Antibody Fv variants against an Actinomycetes glyoxalase

The target was a glyoxalase from Actinomycetes: MITAINTATAWVLDQDSAKKFFTDTLGLEVRADITMGPGMRWLTVGAPNQPDTQLTLMVPGPPSLDPESAEQLTTLIAKGVLIGCTFTVTDCHTTYKELTTRGVTFLHEPQPRPWGLSATFRDDSGSWYEILQPTR

The starting Fv, numbered sequentially along each chain, was: VH: QVQLVQSGAEVKKPGASVKVSCKAFGYIFTSSYIHWVRQAPGQGLEWVGWIWPLSGDTNYAQKFQGRVTMTRDTSISTAYMELSRLRSDDTAVYYCARQIWSEFRFDIWGQGTMVTVSS VL: DIQMTQSPSSVSASVGDRVTIACRASESIYKSVNWYQQRPGKAPQLLIYAASSLHSGVPSRFSGSGSGTDFTLTINSLQPEDFATYYCQQSNFVPFTFGGGTKLEIK

The two are predicted to dock like this:
């Protein structure tokens, strides 16, 4: 049976830019940065307190996608219509303020939801992510 | 049950070419890279390159660029490495090895193919 | 190209001994190091991947550690079948280079 989520995909437009954003700006750590050849890079990041789970920051292309599918997905990312994942934070207001100071674009200030205090931001490729301070 | 089986030993003269085969068993051939690694007698391991069997894409170490050609036949789950303009320092055991596409290690190796280049 | 400097080049040891083999990368490779065992006349076999993860079927007396540039393979309580040559390999950037090897010989 499935026991955990090991790796999830975050589609990005540029891996160097995404590496800086997800690590320097968001505070995730690099888990792997492996190059198999030109345009073939396996880049993973993860939260320091969650060592068994990571995001792979992928550019559409081989070996995962054929050229036509890769081009279509790249277009969708660039339009800013993709939704990524939700990051748990200890304090949503403090995290919002810090990330805004670092230049992160938020849709709005933190707002209460039934499941916690939430704020939505864009990554460097234009995709939407959430920070969430869960209810007790 | 997962294994890679290579072709037999070859003896070649300088200037000739050799083509080594590597047949995959017990897994989906197109879901893993095939790497080639060689070992001269009494020496260490030297990476030659890889092939991605689904697309046929390759990547070669610079030392072998222009002399090595890696191919595959997906209908018989077989990868090939051809080395041309052989010289005596190409004498080595040539191994193929599997890398599952997202796992960056060689978990299954072929038995090796001795290629001897002598006049 | 990333160079892998492996030491020592050989070591003599007795059954039951603890042996440590070192490998240094010429630049940071995070944890992208694999360790292989090669018995005389045989193909290499994977022991450790991602610096410290034990490959399936490998005895627990083998362990790996390190990150960045400095890595070690440790064999606790050597057995007769452990007398072989050991190679580190970086898997961070093609060409995937190997260390020079460490031959472990019976004393």
């Amino acid at each position: 049976m499935i026991t955990a989520i090991n790796t999830a995909t975050a589609w990005v437009l540029d891996q160097d830019s995404a590496k800086k954003f997800f690590t320097d700006t968001l505070g995730l750590e690099v888990r792997a940065d492996i190059t198999m050849g030109p345009g073939m890079r396996w880049l993973t990041v993860g939260a320091p307190n969650q060592p068994d789970t990571q995001l792979t920051l992928m550019v559409p292309g081989p070996p995962s996608l054929d050229p036509e599918s890769a081009e279509q997905l790249t277009t969708l990312i660039a339009k800013g219509v993709l939704i990524g994942c939700t990051f748990t934070v200890t304090d949503c207001h403090t995290t919002y303020k810090e990330l805004t100071t670092r230049g992160v674009t938020f849709l709005h200030e933190p707002q209460p939801r039934p499941w916690g205090l939430s704020a939505t931001f864009r990554d460097d490729s234009g995709s939407w992510y959430e920070i969430l301070q869960p209810t007790r | 049950q997962v294994q890679l089986v290579q072709s037999g030993a070859e003896v070649k003269k300088p200037g000739a070419s050799v083509k080594v085969s590597c047949k995959a068993f017990g897994y989906i051939f197109t879901s893993s890279y095939i790497h080639w690694v060689r070992q001269a007698p009494g020496q260490g391991l030297e990476w030659v390159g890889w092939i991605w069997p689904l697309s046929g894409d390759t990547n070669y170490a610079q030392k072998f660029q222009g002399r090595v050609t890696m191919t595959r036949d997906t209908s018989i789950s077989t990868a090939y490495m051809e080395l041309s303009r052989l010289r005596s320092d190409d004498t080595a055991v040539y191994y193929c090895a599997r890398q599952i596409w997202s796992e960056f290690r060689f978990d299954i190796w072929g038995q090796g193919t001795m290629v001897t280049v002598s006049s | 190209d990333i160079q892998m400097t492996q030491s020592p080049s050989s070591v003599s040891a007795s059954v039951g001994d603890r042996v440590t083999i070192a490998c240094r990368a010429s630049e940071s490779i995070y944890k992208s190091v694999n360790w292989y065992q090669q018995r005389p006349g045989k193909a290499p076999q994977l022991l450790i991947y991602a610096a410290s993860s034990l490959h399936s079927g490998v005895p627990s007396r083998f362990s790996g550690s390190g990150s960045g540039t400095d890595f070690t393979l440790t064999i606790n309580s050597l057995q007769p079948e452990d007398f072989a040559t050991y190679y580190c390999q970086q898997s961070n950037f093609v060409p995937f280079t190997f260390g020079g090897g460490t031959k472990l010989e019976i004393k």

Every structure and every effect on binding came from computational prediction, and none was measured.

1. We begin with light V94E. In CDR-L3, Val94 packed against target Met36 and shared a backbone-to-backbone hydrogen bond with target Thr35. As far as binding went, the mutation was predicted to be severely detrimental, and the starting Fv remained the parent. No reliable pose emerged, perhaps because a charged carboxylate was a poor partner for a nonpolar methionine.

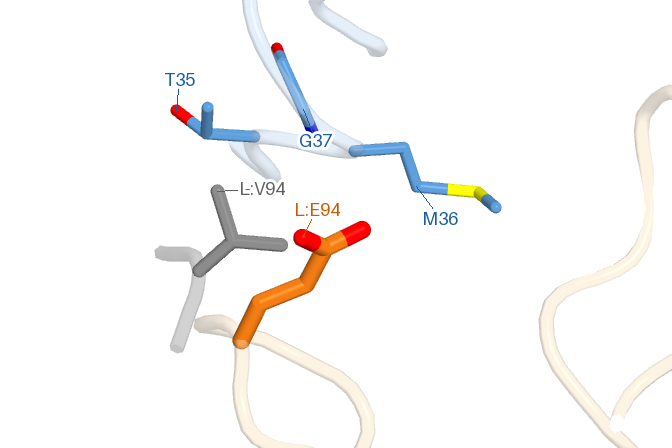
Light V94E is shown with target Thr35, Met36 and Gly37, with the old side chain gray, the new one orange and target residues blue. Each close-up shows one of several predicted models, with close polar atoms joined by dashes; the description keeps to bonds found in a majority of the models.

2. Light S91V changed a CDR-L3 serine that only grazed target Ile34. With this mutation, predicted recognition of the target improved, and the variant became the parent. Valine also just grazed Ile34, while heavy Trp101 lost its packing against target Trp42, so the contacts did not explain the gain.

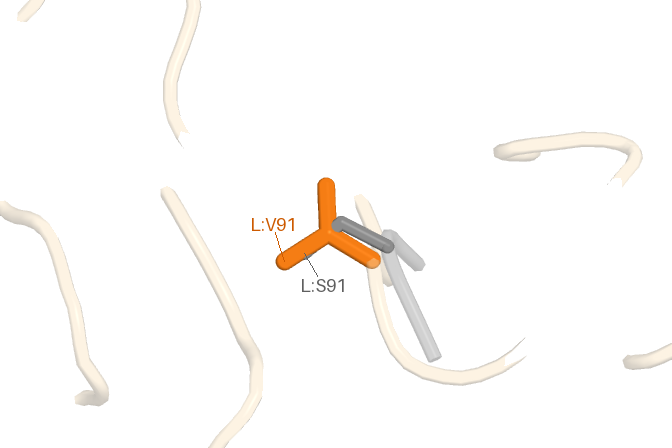
Light S91V is shown, with no target residue near enough to be drawn.

3. Heavy S102F replaced a CDR-H3 serine lying against target Trp42. In terms of computed binding, the variant was on par with the parent, which was retained. Phenylalanine met the same tryptophan, suggesting that a large ring added little there.

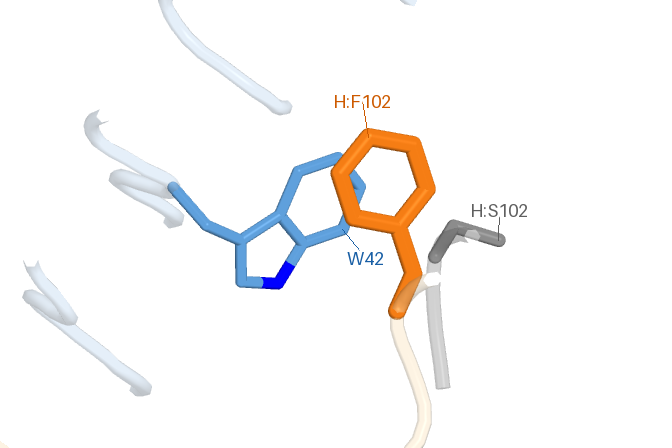
Heavy S102F is shown beside target Trp42.

4. Light N92D altered a CDR-L3 asparagine whose backbone was hydrogen-bonded to that of target Thr35. For this variant, the predicted strength of binding shrank, and it was set aside. Aspartate kept the bond, so the cost may have come from placing a negative charge near target Asp33.

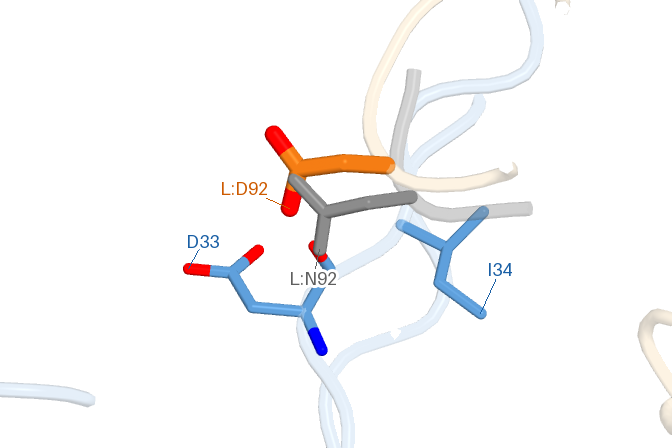
Light N92D is shown with target Asp33 and Ile34.

5. Heavy Y33H exchanged a CDR-H1 tyrosine that rested on target Met36 and Met40. For modelled binding, the mutation was strongly detrimental, and the parent stood. Histidine held Met36 but lost Met40. New packing of heavy Trp101 on target Trp42 and light Phe96 on target Ile34 did not compensate. The smaller, more polar ring probably covered the two methionines less well.

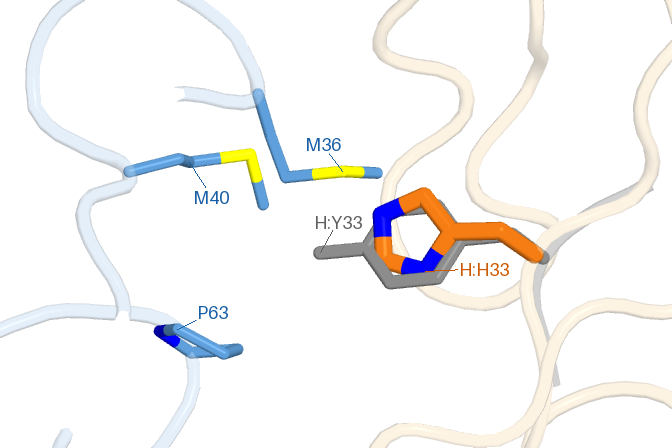
Heavy Y33H is shown with target Met36, Met40 and Pro63.

6. Light Y30W+S32V changed two CDR-L1 residues. Tyr30 was hydrogen-bonded to target Lys19 and lay against target Val30 and Asp33, while Ser32 contacted target Ile34. With both mutations made, predicted recognition deteriorated sharply, and neither was kept. The variant could not be placed on the target with confidence. Added bulk or the loss of the tyrosine hydroxyl might have been responsible, but the two mutations' effects could not be separated.

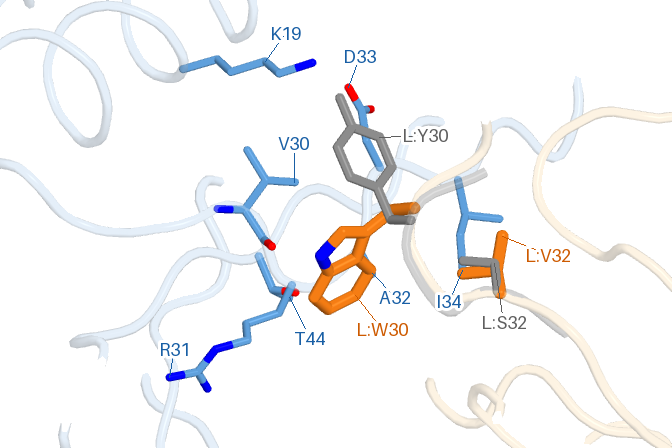
Light Y30W+S32V is laid onto the parent's pose, with target Lys19, Val30, Asp33 and Ile34 among the residues drawn.

7. Heavy W101F+F104I made two CDR-H3 side chains smaller. Trp101 had no consistent target contact in this parent, whereas Phe104 touched target Ile34, Met36 and Trp42. In predicted binding, the variant was inferior to the parent and was dropped. Phe101 likewise found no steady partner, and Ile104 kept Ile34 and Met36 but missed Trp42. That lost aromatic contact was a plausible cause, although neither mutation was tried alone.

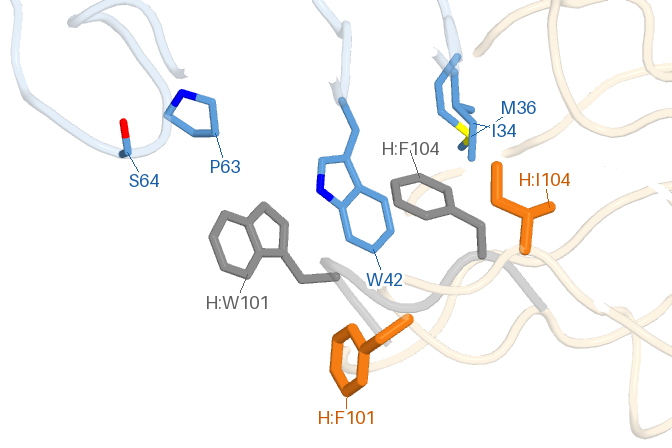
Heavy W101F+F104I is shown with target Ile34, Met36, Trp42, Pro63 and Ser64.

8. Light F93K replaced a CDR-L3 phenylalanine that leaned on target Thr35. For this variant, the computed strength of binding grew, and it became the parent, carrying light S91V+F93K. Lysine only brushed Thr35, and heavy Trp101 regained its packing against target Trp42. The ring was apparently dispensable, and a flexible, charged side chain may have better suited a position beside a polar threonine.

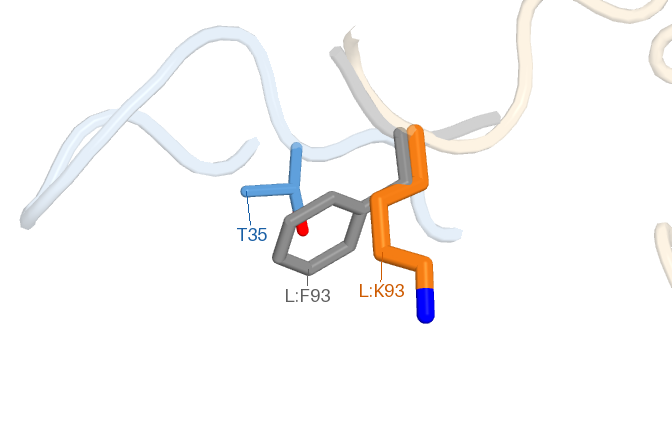
Light F93K is shown beside target Thr35.

9. Light V94L lengthened the valine that touched target Met36 and bonded to the backbone of target Thr35. As far as binding went, the mutation was predicted to be highly detrimental, so valine stayed. Leucine still reached Met36, but the hydrogen bond disappeared, as did the contact between heavy Tyr33 and target Met40. Together with the glutamate result, this suggested that the position needed a compact side chain as well as a nonpolar one, letting the two backbones meet.

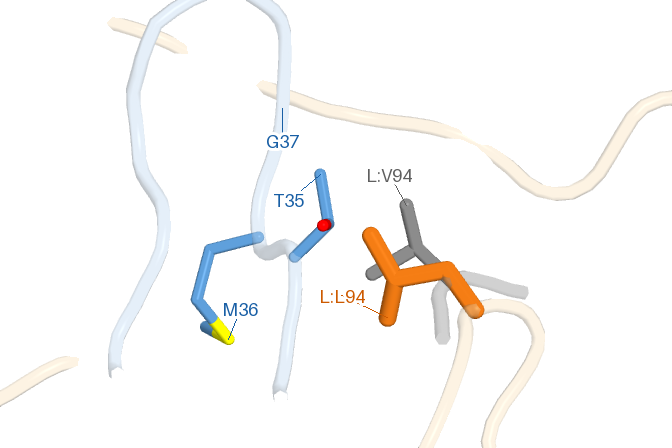
Light V94L is shown with target Thr35, Met36 and Gly37.

10. Heavy S102G + light V33L changed the serine against target Trp42 and a CDR-L1 valine with no regular target contact. With these mutations, predicted recognition continued essentially unaltered, and the parent was kept. Glycine scarcely reached Trp42, leucine found no steady target partner, and light Ser32 picked up packing against target Ile34. These shifts may have been unimportant or may have cancelled out.

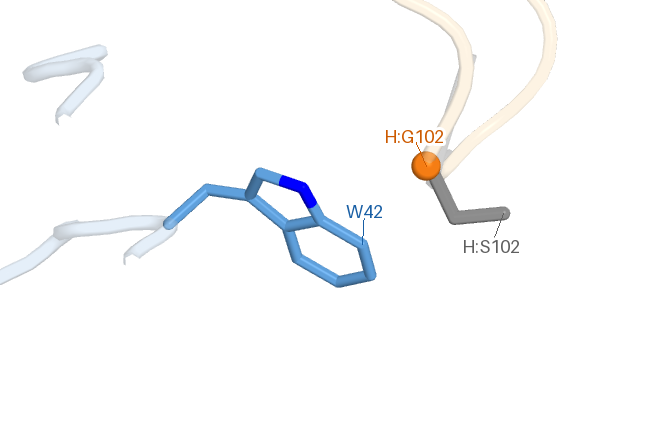
Heavy S102G is shown beside target Trp42.

11. Heavy W52Y swapped a CDR-H2 tryptophan that made only glancing contact with target Pro63. In terms of modelled binding, the variant was level with the parent and was not adopted. Tyrosine had no lasting target contact, but there had presumably been little to lose.

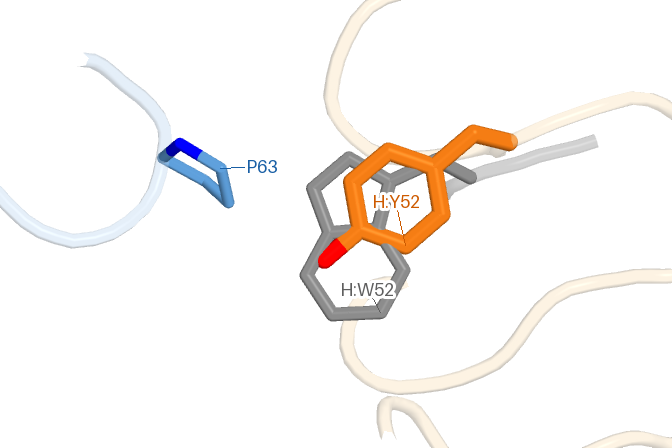
Heavy W52Y is shown beside target Pro63.

12. Light Y30R replaced the tyrosine that bonded to target Lys19 and covered target Val30 and Asp33. For this variant, the expected strength of binding fell, and tyrosine stayed. Arginine kept only the Val30 packing and brought its positive charge close to Lys19. Trading a hydrogen bond for repulsion probably hurt, and the earlier variant with tryptophan here had also lacked the tyrosine hydroxyl.

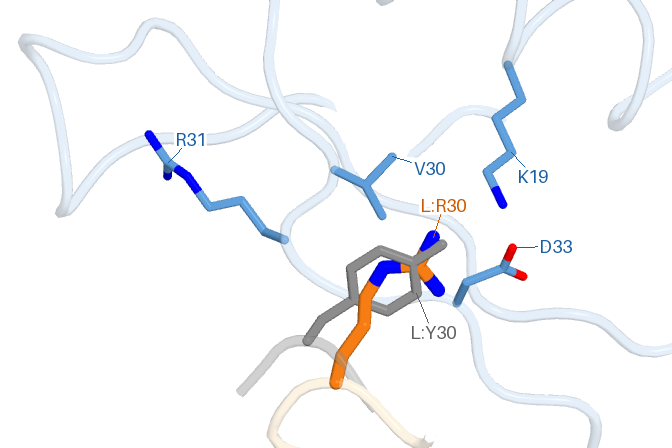
Light Y30R is shown with target Lys19, Val30, Arg31 and Asp33.

13. Heavy Y33F+S102G changed the tyrosine on target Met36 and Met40 and the serine on target Trp42. For predicted binding, the pair was beneficial, and the variant became the parent. Phe33 kept both methionines and added target Pro63, while Gly102 hardly touched Trp42. Heavy Gln99 gained packing against Met36, and heavy Trp101 against both methionines. A fully nonpolar ring may have suited this greasy patch, and glycine may have let CDR-H3 settle closer. S102G had been neutral alongside light V33L, but Y33F was never tried alone, so the credit stayed with the pair.

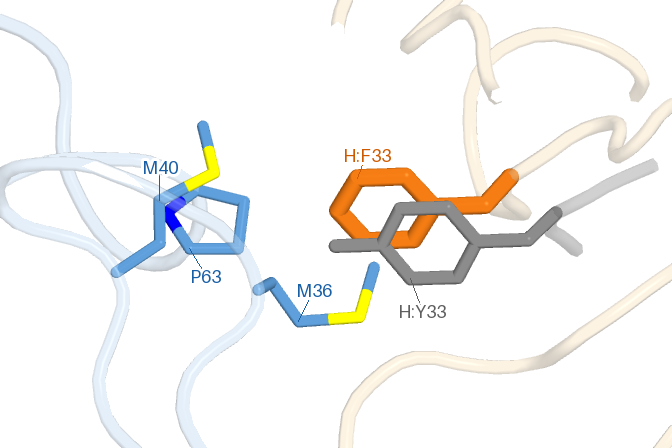
Heavy Y33F is shown with target Met36, Met40 and Pro63.

14. Heavy W52Y was made in the new parent, where Trp52 sat against target Pro63. With this mutation, computed recognition stayed much the same, and the parent was retained. Tyrosine packed against the proline too, suggesting that either aromatic ring could serve.

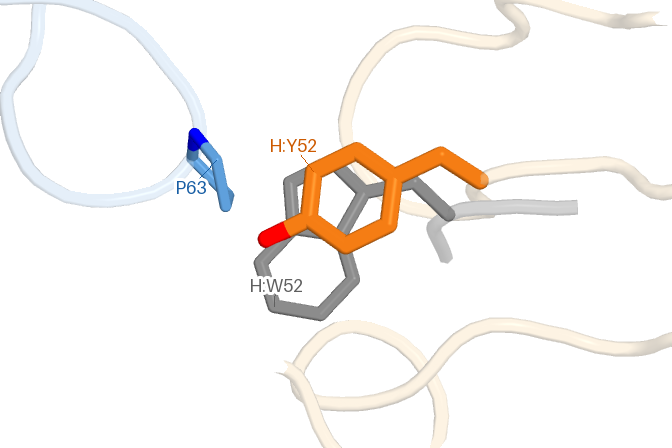
Heavy W52Y is shown with target Pro63.

The best design was variant 13, which carried heavy Y33F+S102G and light S91V+F93K. It had a confidently modelled interface and was predicted to bind far better than the starting Fv.

Its sequence was: VH: QVQLVQSGAEVKKPGASVKVSCKAFGYIFTSSFIHWVRQAPGQGLEWVGWIWPLSGDTNYAQKFQGRVTMTRDTSISTAYMELSRLRSDDTAVYYCARQIWGEFRFDIWGQGTMVTVSS VL: DIQMTQSPSSVSASVGDRVTIACRASESIYKSVNWYQQRPGKAPQLLIYAASSLHSGVPSRFSGSGSGTDFTLTINSLQPEDFATYYCQQVNKVPFTFGGGTKLEIK

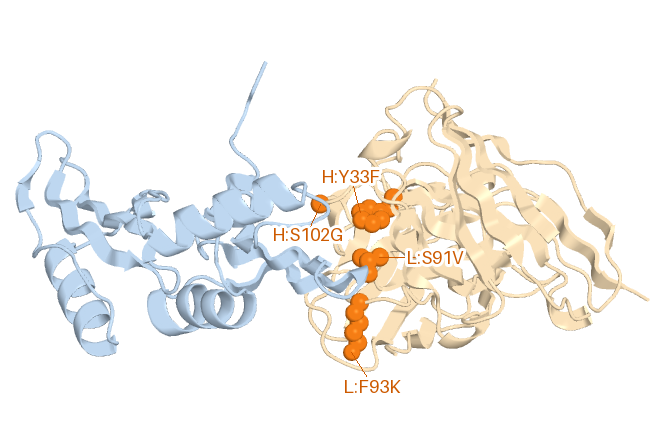
The whole final complex is shown with the target pale blue, the binder pale orange and the side chains that differ from the start as orange spheres.

So what did this target want from a binder? The predictions favored a largely aromatic surround for target Met36 and its neighbors Ile34, Met40, Trp42 and Pro63. Heavy Phe33, Trp50, Trp101 and Phe104 and light Phe96 supplied it, with Trp50 also hydrogen-bonding to the Met36 backbone, although Trp50 and Phe96 were never varied. They also favored backbone pairing with target Thr35, through an uncharged asparagine at light 92 and a compact valine at light 94, and a tyrosine at light 30 to bond with target Lys19.

Valine at light 91 and lysine at light 93 were preferred despite little direct contact, while heavy 52 accepted either ring tried and heavy 102 took side chains large or small. The changes to avoid, by these predictions, were charge or extra length at light 94, a smaller polar ring at heavy 33, and like charges near target Lys19 or Asp33, along with enlarging light 30 and 32 together or trimming heavy 101 and 104 together.